Substitutions in a minibinder against a bacterial DUF3303 protein

The target was a bacterial DUF3303 domain-containing protein: MLFVAEYDLRWEDVDNAIAKRLEWSEHMPEGFRFIGEYIWPDHEPAFRGVAIFEADSVEAVNSFVLHYGSTLRMRVHPASDVLSAIASTTGQRVPSKPMHTRRSQKRKKPSS

The starting design was a 74-residue minibinder: DRAVENAIDFLETALDLAEVMAELGNPDLGRVVDRVRGLKRTLERRYAGNPRFEEFKRSPEYREARAAFERAAS

Modelled complex:
Amino acid sequence: MLFVAEYDLRWEDVDNAIAKRLEWSEHMPEGFRFIGEYIWPDHEPAFRGVAIFEADSVEAVNSFVLHYGSTLRMRVHPASDVLSAIASTTGQRVPSKPMHTRRSQKRKKPSS
Amino acid sequence: DRAVENAIDFLETALDLAEVMAELGNPDLGRVVDRVRGLKRTLERRYAGNPRFEEFKRSPEYREARAAFERAAS
């Protein structure tokens, strides 16, 4: 199941957040994987970010939130991709290659 | 394993953030650069000799991102 976590990060918490993210890299539960992580500067707070991830259980979602605790002000939402949402609503399959999305993208191919 | 892949993703995110901050002239760039350099050193120590991490360090993508980061940091 797909989720989006939105969070705020203040400068006073940056070093703790780095440490927590390093720890999460080592202890990420099997049923959890990032799809993408995005962070950008903001005046208040210092940074905002989103993590898009898949989780196989509520326990995996809760472990992610609790791991950071008060270091990140995190809100988590269930999510769907737009093409899947359209297909569910209309009963029609959306084409797997939309007419205008032929953009070359550097691929990182995980081999194992 | 999964741990080294997750750590690589973190470093790539940090390098991308620094590059964007430099392009936008963000005044906190120096503080971010310091943290990215610290993260890089930590990962180099923790995963020294790890085949996946050594492969990553040789990748064109990392070399380009690292060069862009160093230009932004100077």

Every structure and every effect on binding described here was a computational judgment of a modelled interface, not a measurement.

Mutant 1. Due to R35M, the predicted interaction was severely undermined relative to the template, meaning the best design so far, here the starting one. R35, on binder helix 2, had formed a salt bridge with target D15 and rested against target I18. Methionine kept a long side chain but no charge, and the mutant could not be placed reliably, suggesting that the charge pairing mattered.

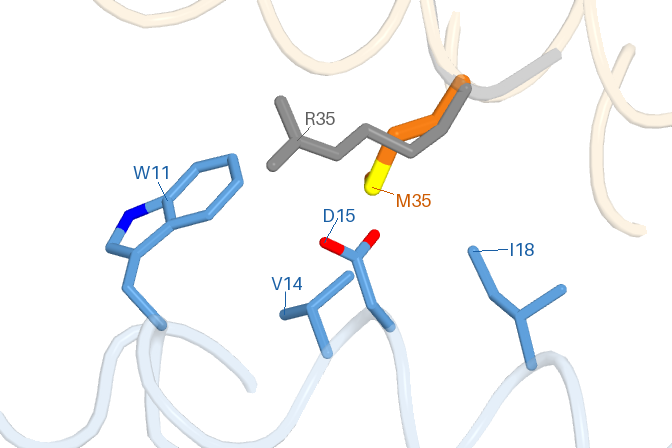
R35M laid onto the template's pose near target W11, V14, D15 and I18, with the old side chain gray, the new one orange and target residues blue. These views use one predicted model apiece and draw its polar contacts as dashes; the discussion ignores those that don't recur across predictions.

Mutant 2. Introducing A3S gave a steep decline in predicted binding. A3, on binder helix 1, had sat against target E26, whereas serine left the binding arrangement uncertain. A hydroxyl may have been awkward in that space, or serine may have weakened the start of the helix.

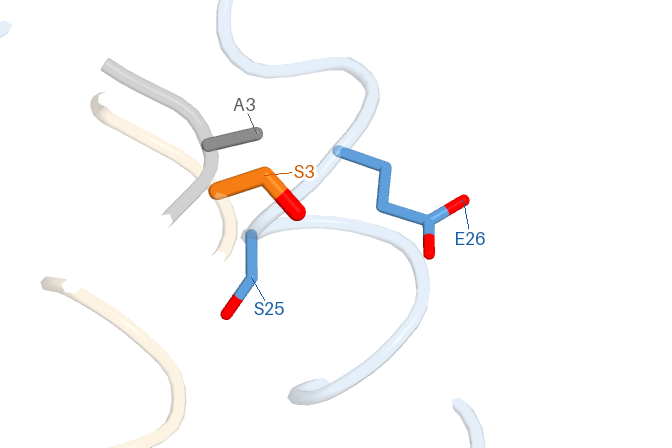
A3S with target S25 and E26.

Mutant 3. E12M, when placed in the template, shifted predicted binding favorably. Neither glutamate nor methionine at this helix 1 position kept a consistent contact with the target, although binder L17 newly packed against target W40. Any benefit therefore seemed indirect, perhaps through how the helix settled. E12M was carried forward.

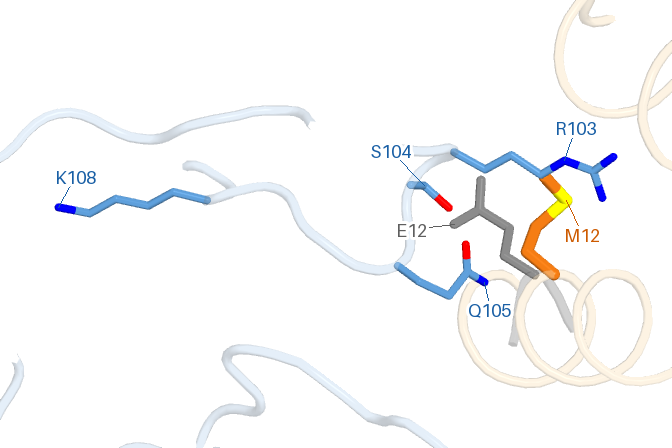
E12M with target R103, S104, Q105 and K108.

Mutant 4. Due to D9R, the modelled interaction was greatly weakened. D9, on binder helix 1, had only grazed target K109, yet with arginine no dependable complex emerged. The target's C-terminal stretch is rich in lysine and arginine, so reversing a negative charge nearby plausibly turned attraction into repulsion.

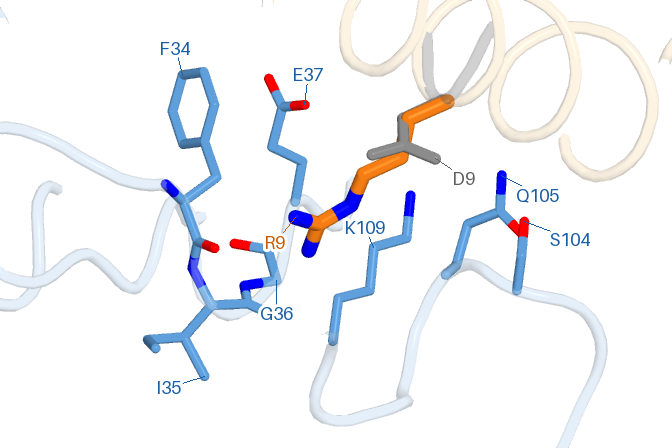
D9R laid onto the template's pose, with target residues including F34, E37, S104 and K109.

Mutant 5. Introducing D9A brought a large drop in expected binding. The faint contact with target K109 gave way to a faint one with target E37. Since alanine is small and neutral, the result pointed to the loss of aspartate itself as a cost.

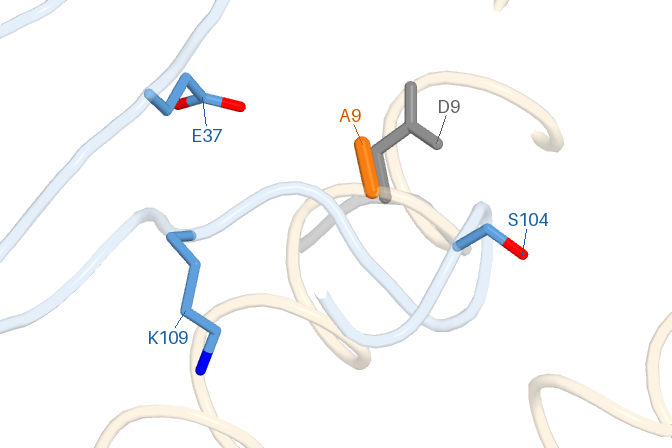
D9A with target E37, S104 and K109.

Mutant 6. D16W, when placed in the template, shifted computed binding unfavorably. D16, on binder helix 1, had no lasting target partner, and tryptophan merely brushed target K108 and P110. The large ring apparently found too little to bury against to repay the lost charge.

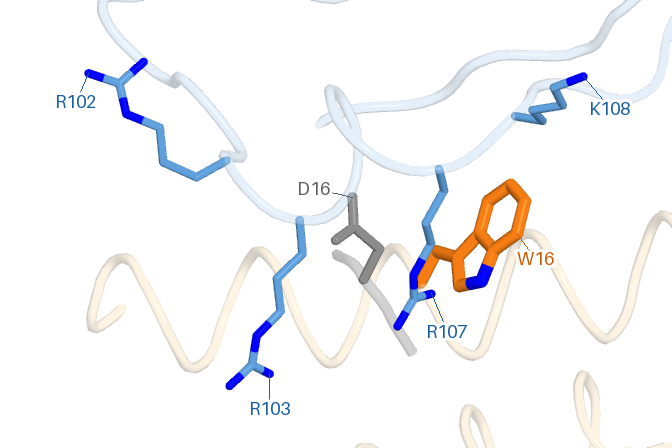
D16W with target R102, R103, R107 and K108.

Mutant 7. Due to Y47H, the predicted interaction was badly undermined. Y47, on binder helix 2, had hydrogen-bonded to target E26, while histidine, probably too short, held no stable contact. Elsewhere, binder R2 gained a salt bridge with target E30 and binder L43 met target L22, but binder M21 and V32 lost their packing against target F47 and W11, respectively.

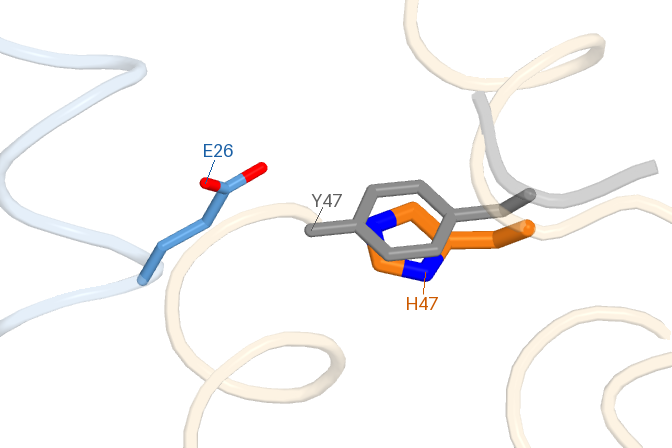
Y47H with target E26.

Mutant 8. Introducing R35N produced a sharp fall in predicted binding. Short, neutral asparagine could not reproduce arginine's salt bridge to target D15, and the binder's placement became unreliable. Together with R35M, this suggested that neither polarity nor length was enough without the positive charge.

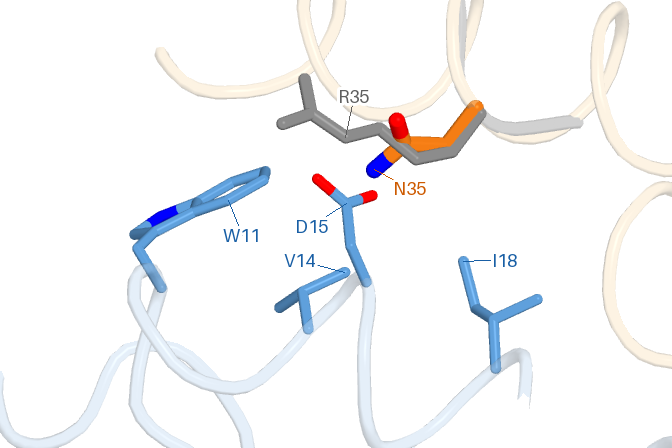
R35N laid onto the template's pose near target W11, V14, D15 and I18.

Mutant 9. F10Y, when placed in the template, moved modelled binding strongly for the worse. F10, on binder helix 1, had nestled against target I18, R21 and L22, and tyrosine did the same, so the contacts did not explain the loss. One possibility was the cost of burying a hydroxyl in a largely nonpolar patch.

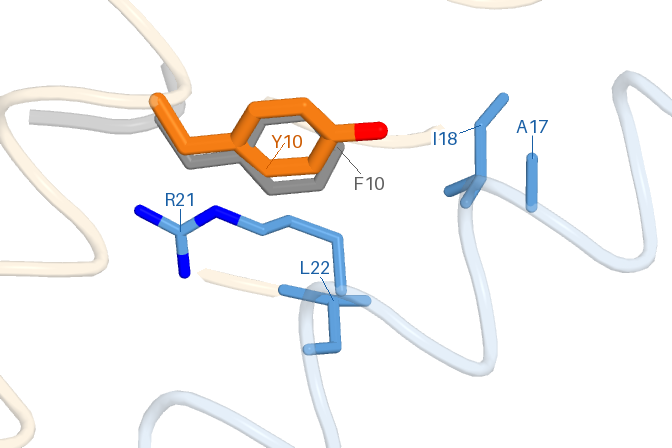
F10Y with target A17, I18, R21 and L22.

Mutant 10. Due to R46W, the computed interaction was much weaker. R46, on binder helix 2, had only skimmed target L22 and E26, and the mutant had no trustworthy placement. Tryptophan may have crowded this edge or removed a loose attraction to the target's glutamate.

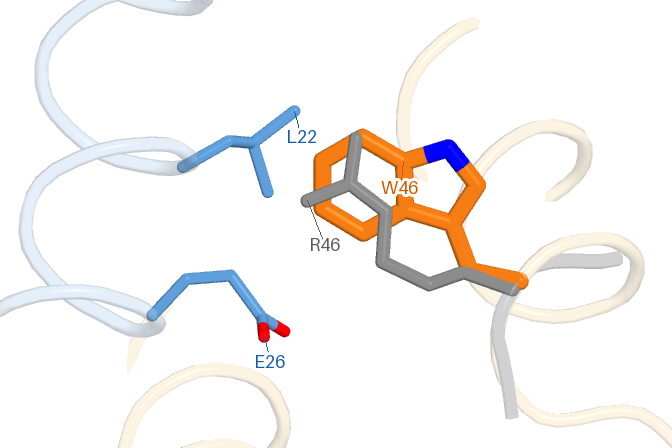
R46W with target L22 and E26.

Mutant 11. Introducing R31L led to a major decline in expected binding. Both side chains at this helix 2 position lay against target W11, and binder N6 even picked up a hydrogen bond to the backbone of target S25. The contacts gave no clear cause, though arginine can offer an indole ring a cation–π attraction that leucine cannot.

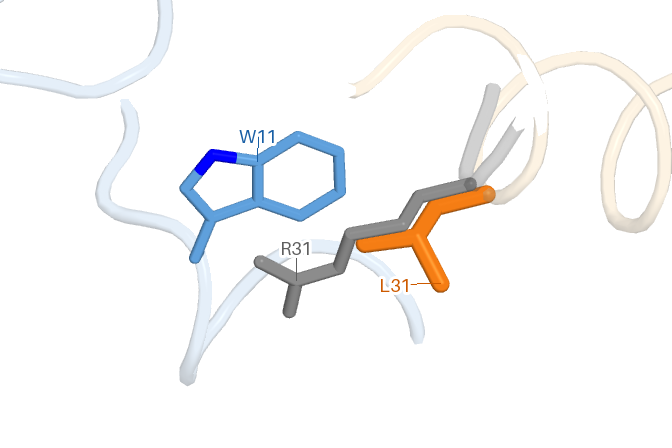
R31L with target W11.

Mutant 12. A65W, when placed in the template, left predicted binding about where it was. A65, on binder helix 4, had no regular contact with the target, and tryptophan just reached target R107. The position seemed too peripheral for bulk to matter, and alanine was retained.

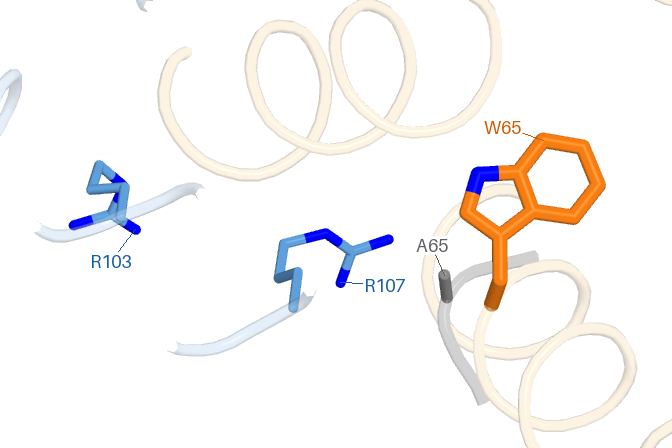
A65W with target R103 and R107.

Mutant 13. Due to D9M, the modelled interaction was severely undermined. Aspartate had lightly touched target K109, while methionine yielded no convincing complex. Positive, small and hydrophobic replacements had now all fared poorly, consistent with a need for the carboxylate near the target's basic tail.

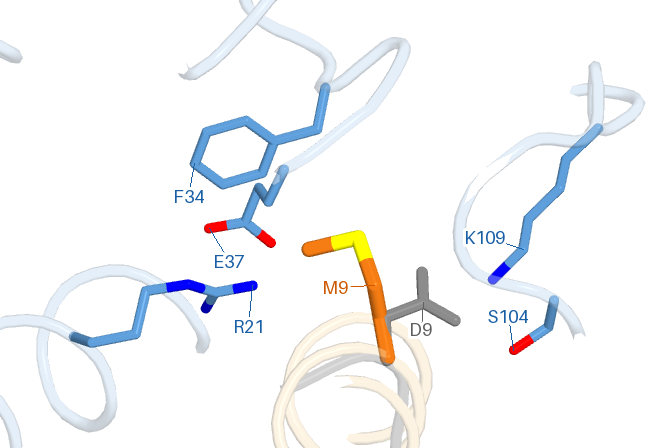
D9M laid onto the template's pose near target R21, F34, E37, S104 and K109.

Mutant 14. Introducing E5L gave a large loss in predicted binding. This helix 1 position traded a glancing contact with target K109 for one with target S111. Binder N6 exchanged its backbone hydrogen bond to target R21 for side-chain bonds to target R21 and S25, and the backbone of binder D9 bonded to target R107, but binder M21 parted from target F47. The new bonds apparently did not make up for the lost charge or packing.

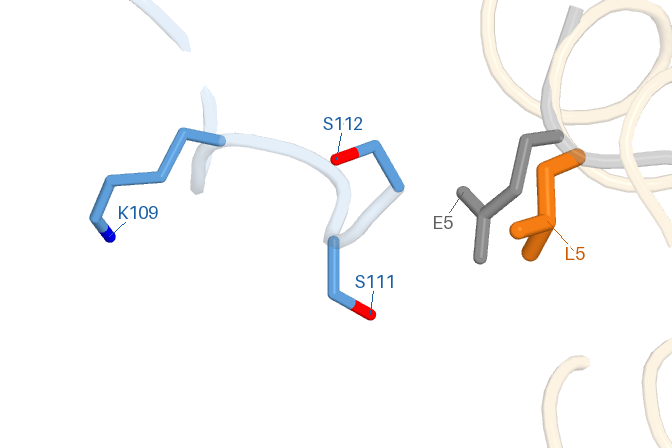
E5L with target K109, S111 and S112.

Mutant 15. V20L, when placed in the template, moved computed binding for the better. Valine, on binder helix 1, had made no persistent target contact, whereas leucine packed against target W40 and P41. Its extra carbon probably supplied the reach to cover those nonpolar rings. V20L joined E12M in the template.

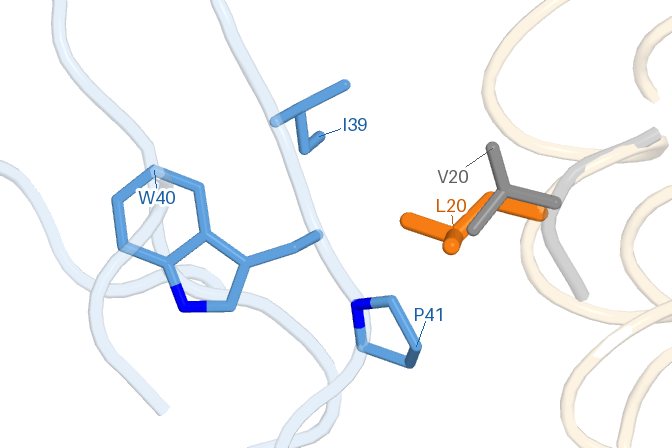
V20L with target I39, W40 and P41.

Mutant 16. Due to N6S, the predicted interaction was reinforced. N6, on binder helix 1, had hydrogen-bonded through its backbone to target R21 and leaned on target S25 and M28. Serine preserved these contacts and added side-chain hydrogen bonds to target R21 and S25. The smaller residue may have fitted more snugly, though the binder also shifted on the target, so the gain need not have been purely local. N6S was kept.

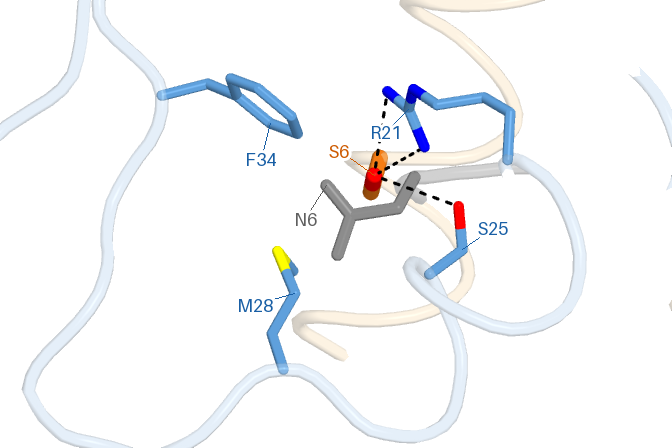
N6S with target R21, S25, M28 and F34.

The best design overall carried N6S+E12M+V20L and was predicted to bind far better than the start, with a confidently modelled interface. Its sequence was: DRAVESAIDFLMTALDLAELMAELGNPDLGRVVDRVRGLKRTLERRYAGNPRFEEFKRSPEYREARAAFERAAS

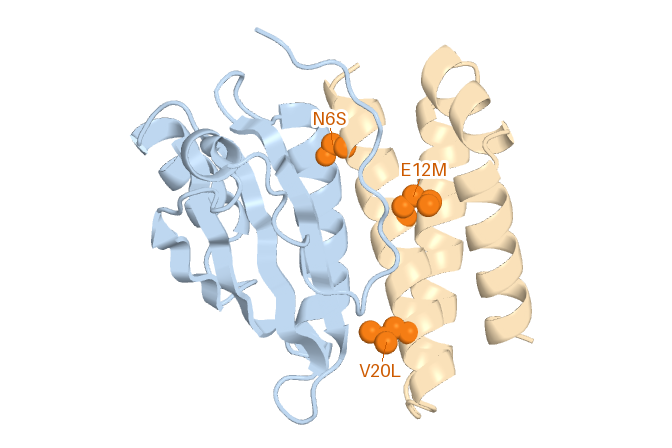
The whole final complex, with the target pale blue, the binder pale orange and the side chains of N6S+E12M+V20L as orange spheres.

The predictions favored a binder that covered the target's nonpolar surfaces with hydrophobic side chains. Binder F10 and L39 lay over the helical patch around target I18 and L22, with phenylalanine much preferred to tyrosine at position 10. Binder L17, L20 and M21 covered target I39, W40, P41 and F47, with leucine preferred to valine at position 20. Binder D28, R31 and V32 gathered around target W11.

Around this packing, the predictions favored specific polar partners: binder R35 for target D15, binder Y47 for target E26, and a small hydroxyl at binder position 6 for target R21 and S25. Binder R2, never varied, held the backbone of target M28, P29 and F32. Alanine suited binder position 3, and methionine at 12 helped without a steady contact of its own.

The predictions disfavored removing the binder's acids E5, D9 and D16 near the target's basic tail, even where their contacts had looked negligible; in the final model, the latter two lay against target K106 and R102, respectively. They also argued against neutral replacements for binder R31 and R35, added hydroxyls at positions 3 and 10, and tryptophan at the rim positions 16 and 46.